Fitting a helical minibinder to CheW

This site on the chemotaxis protein CheW, from Spongiibacteraceae, mixes hydrophobic side chains with polar groups and exposed backbone. A binder has to cover the greasy parts while compensating any polar group that it cuts off from water. The candidate here is a three-helix minibinder of 89 residues.

Target sequence: MSGELQSTIAANELATLLIPMSGKQLVLPNVSVAEIIPYIEPQADDDKPDWYLGAFNWRNTDVPLVSFEAMNGESSGGQGKDRRIAVLNGLVDNQRLPFCGIVTEGVPRLMRIMPDEVSADEGATKGPSELSSVMVSGEKAVIPDVDFIQQEVLNVL

Starting binder: HKKLYMDVKTEMMETLFLEEFEKLMKENEKEGLKEAEEIVSKYYKKGYKEFNKIRDEYKDDPDKLEKKLEKHIDDTIDALRKELKRKKQ

Folding the sequences together gives this model.
């Protein structure tokens, strides 16, 4: 039965997470995030780019952990006391990269949005890992380019 | 404004598309269909590739983008379900 999938896709209200980062926040659909977990120190790999923080074990799967800020050409974040890992579902190549983690600066929040609550954040300069800079219900946010992020991780694995 | 909303919704649709493939694979493996992973993987690879083509082609037409992605997801999942059902006899 495809009724549940069709109903969810047809709905105009989107369940999203606002994810605190260093100096900005990301907005992602809630379904894109498999889990929000406490920070886990990754097993580092000095042969990989600075944004690749390493890998950690989650549910018996080794998951790459990245700094969105560093990948985006900024200073690394993920130093806050309330930092988390947002474990994202792998999309680009789910067999090679079933999950990918992003370090947050704080605790993500659920936000439900309607089409008329999203507008452009004029004057924003986009980094390479950003799809769009937006205003969501009066708050500044960035829609990350998840396909780009996951492809960059795949390129260094 | 709707273009930007669709940037978020497209990510949601992409994720739900993947989740439906995984659900169908697990259900059919539980029902004893040994070919389930192979069949689902074939439809996922083709379905994801076409999803991205539609996203690129209609990125500036959010109403068409939404409708075309919905139809593509429906058509792909329906075709996959029929194939899985046929293989189970």
């Amino acid at each position: 039965m495809s009724g549940e999938l069709q109903s969810t896709i047809a709905a105009n209200e989107l369940a999203t997470l606002l994810i605190p980062m260093s100096g900005k926040q990301l907005v992602l659909p809630n379904v894109s995030v498999a889990e929000i977990i406490p920070y886990i120190e990754p097993q580092a790999d000095d042969d990989k780019p600075d944004w690749y923080l390493g890998a950690f074990n989650w549910r018996n799967t080794d998951v790459p952990l990245v700094s969105f800020e560093a990948m985006n050409g900024e200073s690394s974040g993920g130093q806050g006391k309330d930092r988390r890992i947002a474990v994202l579902n792998g999309l680009v190549d789910n067999q090679r990269l079933p999950f990918c983690g992003i370090v947050t600066e704080g605790v993500p929040r659920l936000m439900r949005i309607m089409p008329d609550e999203v507008s452009a954040d004029e004057g924003a300069t986009k980094g390479p890992s950003e799809l769009s800079s937006v205003m969501v219900s009066g708050e500044k946010a960035v829609i990350p380019d998840v396909d780009f992020i996951q492809q960059e991780v795949l390129n260094v694995l | 404004h709707k273009k930007l909303y669709m940037d978020v919704k497209t990510e949601m649709m992409e994720t739900l598309f993947l989740e439906e493939f995984e659900k169908l694979m697990k259900e059919n493996e539980k029902e004893g269909l040994k070919e389930a992973e192979e069949i689902v993987s074939k439809y996922y690879k083709k379905g994801y590739k076409e999803f991205n083509k539609i996203r690129d082609e209609y990125k500036d037409d959010p109403d068409k983008l939404e409708k075309k992605l919905e139809k593509h997801i429906d058509d792909t999942i329906d075709a996959l379900r029929k194939e899985l059902k046929r293989k189970k006899q």

All structures and binding changes described here come from computation, with no laboratory measurement behind them.

Helix 1 of the binder supplies most of the interface, helix 2 reaches the loop around CheW L91, and helix 3 meets the target's N-terminal end. Each design is compared with the parent sequence, meaning the best one so far. Target residues are marked as belonging to CheW or the target, and all others are the binder's.

1. Incorporating E14->K in helix 1 is predicted to boost affinity greatly. Both side chains rest against CheW L91, but glutamate puts a negative charge near CheW D147, whereas lysine forms a salt bridge with it. Turning repulsion into attraction probably explains the gain, and N52 also picks up a hydrogen bond to that aspartate. This becomes the parent sequence.

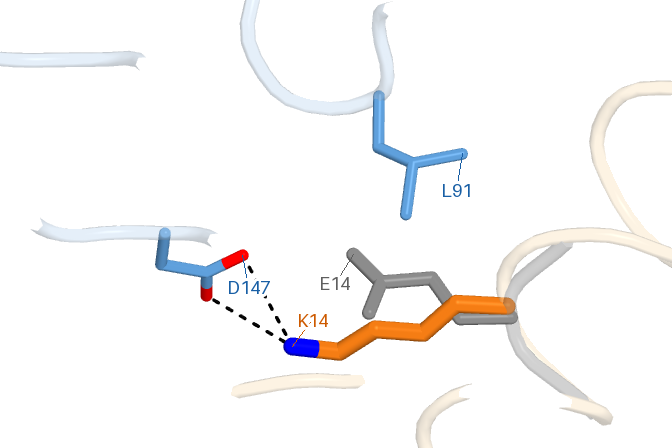
E14->K beside CheW L91 and D147, with the old side chain in gray, the new one in orange and target residues in blue. Each close-up shows one of several predicted models, with close polar atoms joined by dashes; the text goes by what most predictions agree on, which may be fewer bonds.

2. Here E22->Y, in helix 1, lowers predicted binding. The glutamate only grazes CheW N94, and the tyrosine finds no stable partner, so the contacts do little to explain the loss.

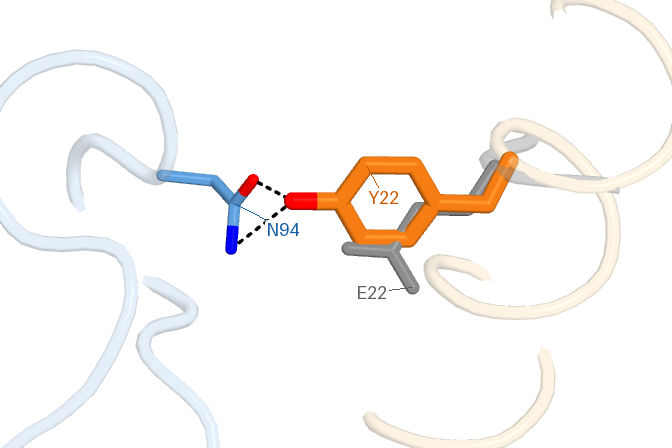
E22->Y near CheW N94.

3. Against the target, the Y44->K variant is predicted to perform far worse than the parent sequence. The helix 2 tyrosine hydrogen-bonds to the backbone of CheW L91, while lysine instead touches CheW V92 and bonds to CheW N94. Y5 and D7 also lose some packing, which suggests a disturbance reaching into helix 1.

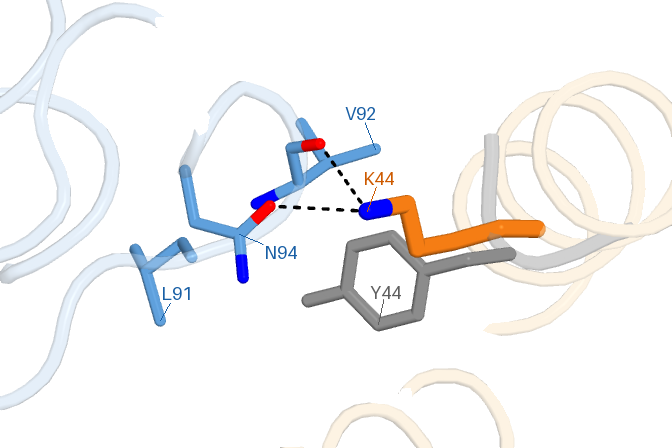
Y44->K with CheW L91, V92 and N94.

4. Incorporating L4->I in helix 1 is expected to leave affinity about the same. Isoleucine keeps the contacts with the target's S119, A120 and V134 and adds CheW V118. The patch seems to accept either shape, and the parent sequence keeps leucine.

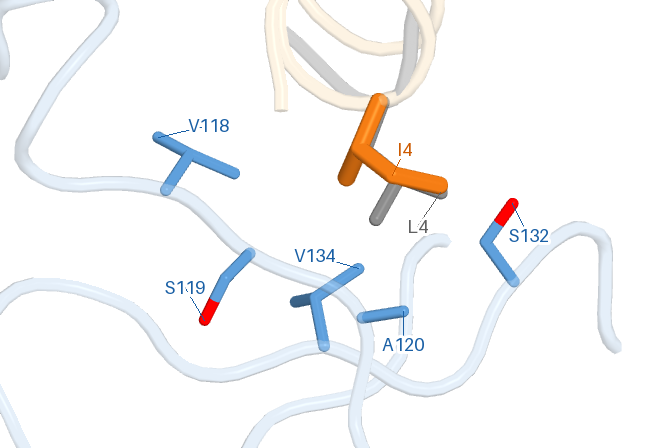
L4->I among CheW V118, S119, A120, S132 and V134.

5. Here E22->D lowers computed binding. The shorter acid gives up a faint contact with CheW N94, and elsewhere on helix 1, T15 loses its hold on CheW S32. Aspartate suits helices less well than glutamate does, which may contribute.

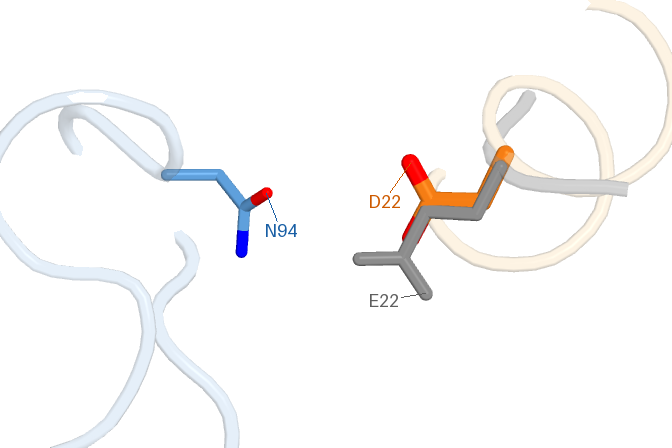
E22->D near CheW N94.

6. The Y44->M variant is modelled as a weaker binder than the parent sequence. Methionine cannot supply the hydrogen bond to the backbone of CheW L91 and only brushes CheW N94, while N52 loses its bond to CheW D147. As with lysine, a flexible chain seems a poor replacement for a rigid ring bearing a hydroxyl.

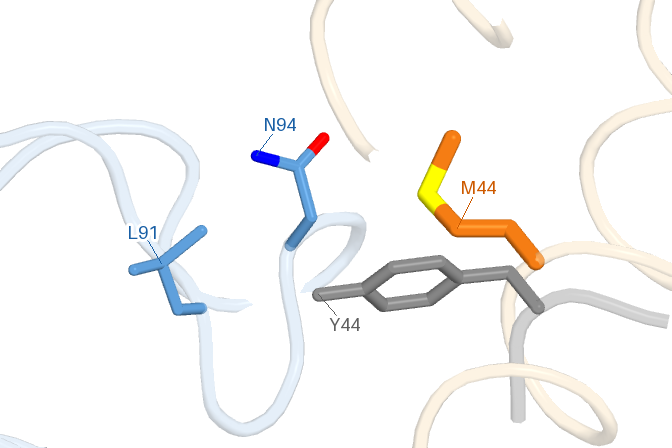
Y44->M with CheW L91 and N94.

7. Incorporating V8->I in helix 1 is predicted to increase affinity. Valine sits against the target's hydrophobic L14, P29 and I143. Isoleucine keeps these neighbors and also reaches CheW V27, so its extra carbon plausibly fills spare room. The substitution joins K14 in the parent sequence.

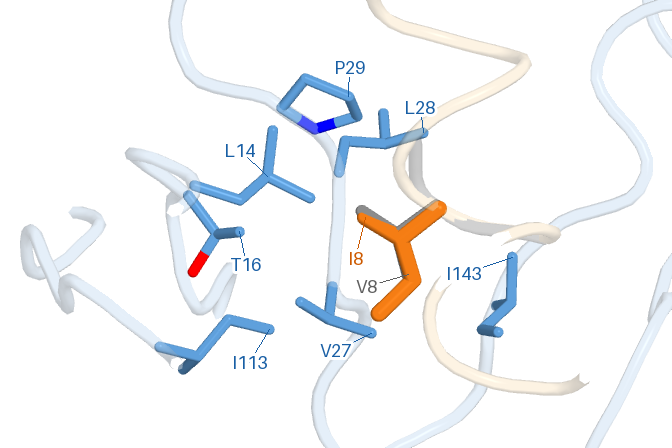
V8->I among CheW residues including L14, V27, P29 and I143.

8. Here H1->Y and Y48->F together lower predicted binding. At the binder's N terminus, tyrosine preserves the backbone hydrogen bond to CheW V118. In helix 2, Y48 of the parent sequence touches the target's L91, V92 and D147 and hydrogen-bonds to the last, but phenylalanine retains only CheW L91. The missing hydroxyl is a reasonable suspect, though this design cannot separate the substitutions.

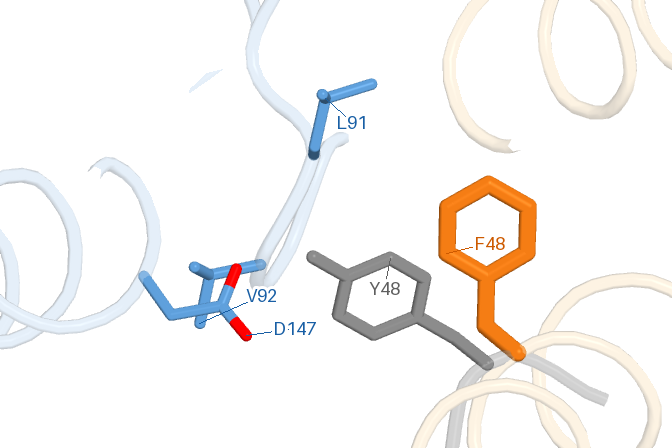
Y48->F with CheW L91, V92 and D147.

9. Against the target, the D74->S variant is predicted to perform on par with the parent sequence. Either helix 3 side chain lies against CheW M1, so the charge appears dispensable. The aspartate stays.

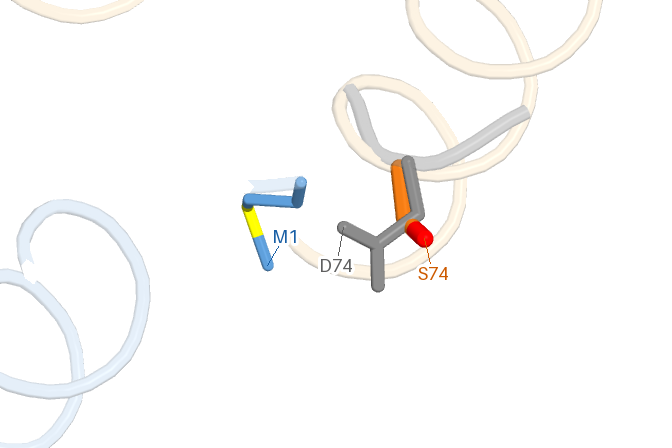
D74->S beside CheW M1.

10. Incorporating L4->V and E37->L is expected to reduce affinity. Valine keeps leucine's partners and adds CheW V118, while position 37 in helix 2 only skims CheW Q95 before and after. Some packing disappears elsewhere, including that of Y44 against CheW L91, but the contacts do not single out either substitution.

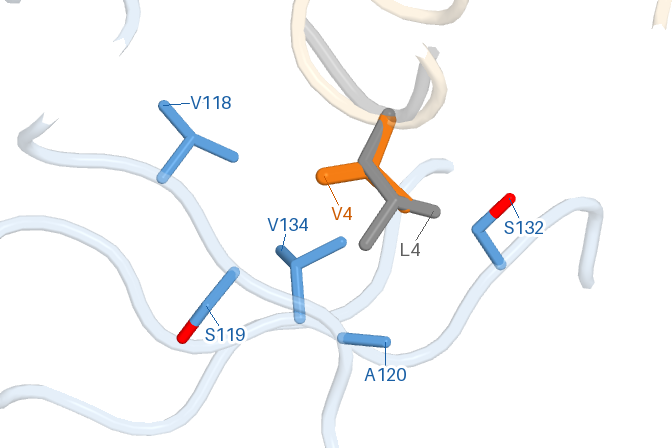
L4->V among CheW V118, S119, A120, S132 and V134.

11. Here Y48->I weakens modelled binding. Isoleucine makes no lasting contact with the target, giving up the tyrosine's packing and its hydrogen bond to CheW D147. This time position 48 changes alone, supporting the idea that it needs tyrosine's reach, its hydroxyl or both.

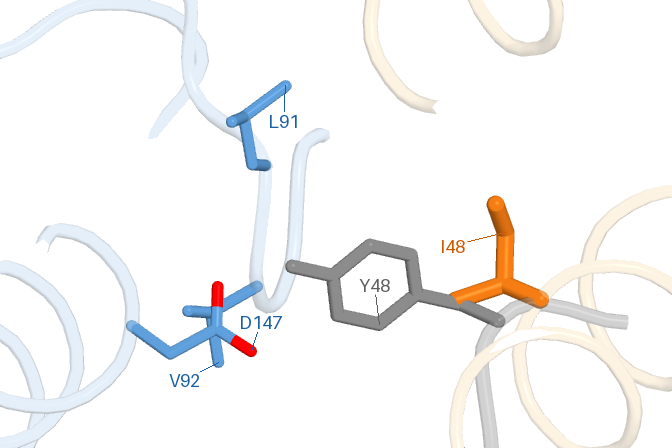
Y48->I with CheW L91, V92 and D147.

12. The variant carrying K9->I and E11->D, both in helix 1, is predicted to perform far worse than the parent sequence. Isoleucine touches CheW L14 but loses lysine's hydrogen bond to the backbone of CheW I9. Aspartate stays against CheW P29 and no longer sits close to CheW D147, yet it loses contact with CheW V146. Either loss could outweigh the reduced repulsion.

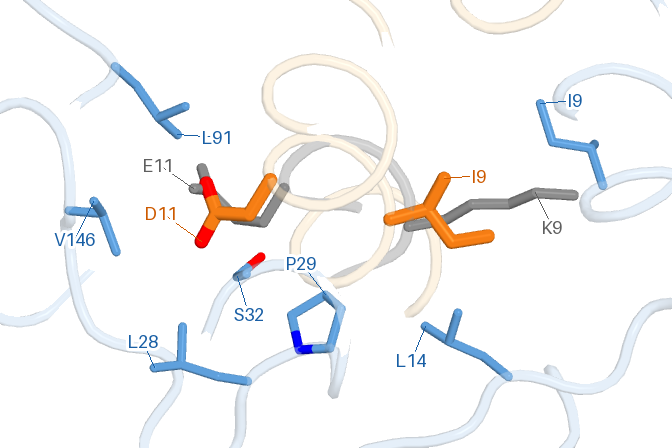
K9->I and E11->D with CheW residues including I9, L14, P29 and V146.

13. Incorporating H1->I is not expected to alter affinity appreciably. The terminal residue loses its backbone hydrogen bond to CheW V118 and settles on no other partner, suggesting that this bond contributes little. The substitution is not carried forward.

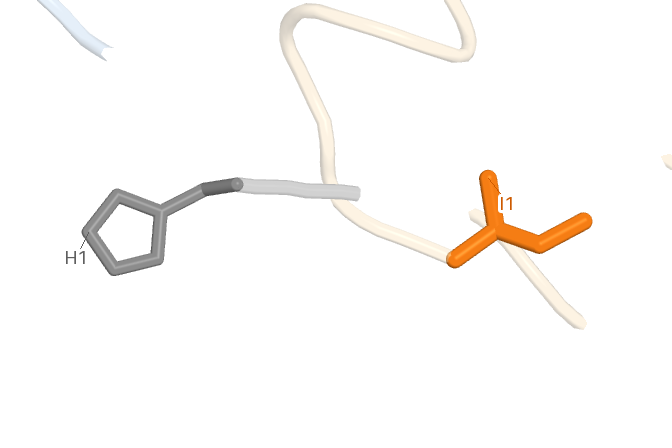
H1->I, with the old binder overlaid on the new pose and no target residue near enough to draw.

14. Here E22->Q and K45->E keep predicted binding steady. Glutamine grazes CheW N94 as glutamate does, and position 45 in helix 2 loses its marginal contacts with the target's D93 and Q95. Both positions look peripheral, and the parent sequence is unchanged.

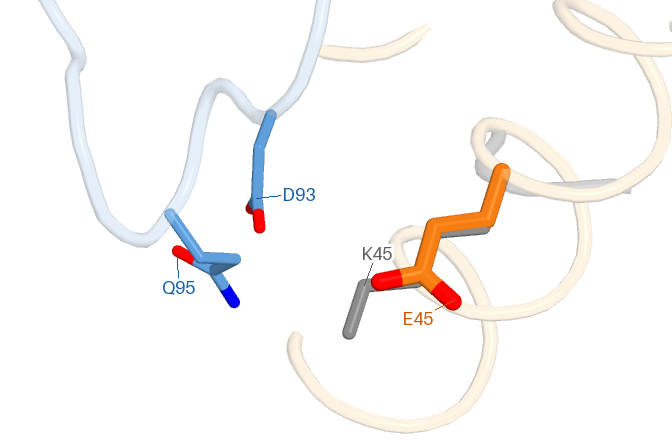
K45->E near CheW D93 and Q95.

15. The E70->L variant is computed to match the parent sequence. Leucine in helix 3 leans on CheW I9 just as glutamate does, perhaps because the acid's carbon chain already provides enough cover. Glutamate is retained.

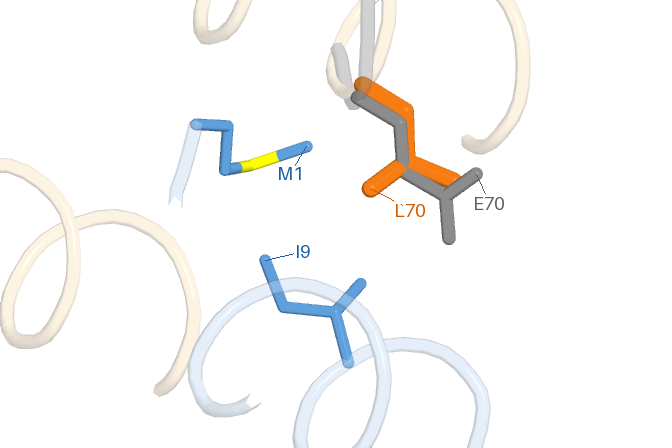
E70->L with CheW M1 and I9.

16. Incorporating H1->S and E11->V is predicted to boost affinity. Serine keeps the backbone hydrogen bond to CheW V118 and adds another to CheW P115. Valine still touches CheW P29, loses CheW V146, bonds through its backbone to CheW S32 and removes a negative charge near CheW D147. Better terminal pairing and reduced repulsion could each help, so neither substitution gets sole credit. Both are kept.

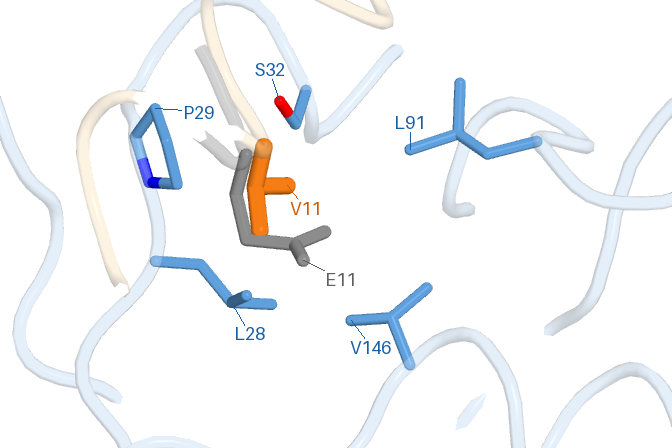
E11->V among CheW L28, P29, S32, L91 and V146.

The best design overall is design 16, which combines H1->S, V8->I, E11->V and E14->K. It is predicted to bind far better than the starting binder, and its interface is modelled with confidence.

Final sequence: SKKLYMDIKTVMMKTLFLEEFEKLMKENEKEGLKEAEEIVSKYYKKGYKEFNKIRDEYKDDPDKLEKKLEKHIDDTIDALRKELKRKKQ

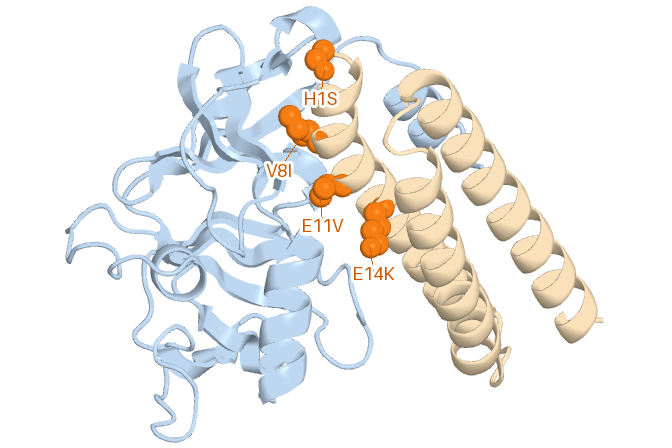
The final complex, with CheW in pale blue, the binder in pale orange and the side chains that differ from the start as orange spheres.

The predictions favor an interface carried by a hydrophobic face on helix 1. Y5, I8 and M12 cover the patch around the target's L14 and P29, with isoleucine preferred to valine at position 8, while position 4 takes leucine or isoleucine. D7, K9 and T15 add hydrogen bonds around this core. Near CheW D147, positive charge is favored: K14 gives the largest predicted gain, and R55 also pairs with that acid. Valine at 11 and serine at 1 are favored as a pair.

On helix 2, the predictions favor tyrosines at 44 and 48, facing the target loop from L91 to N94. Positions 70 and 74 in helix 3 appear more forgiving. The choices to avoid are glutamate at 14, lysine or methionine at 44, isoleucine at 48, and K9->I combined with E11->D. Tyrosine and aspartate are also disfavored at 22, even though that position hardly meets the target.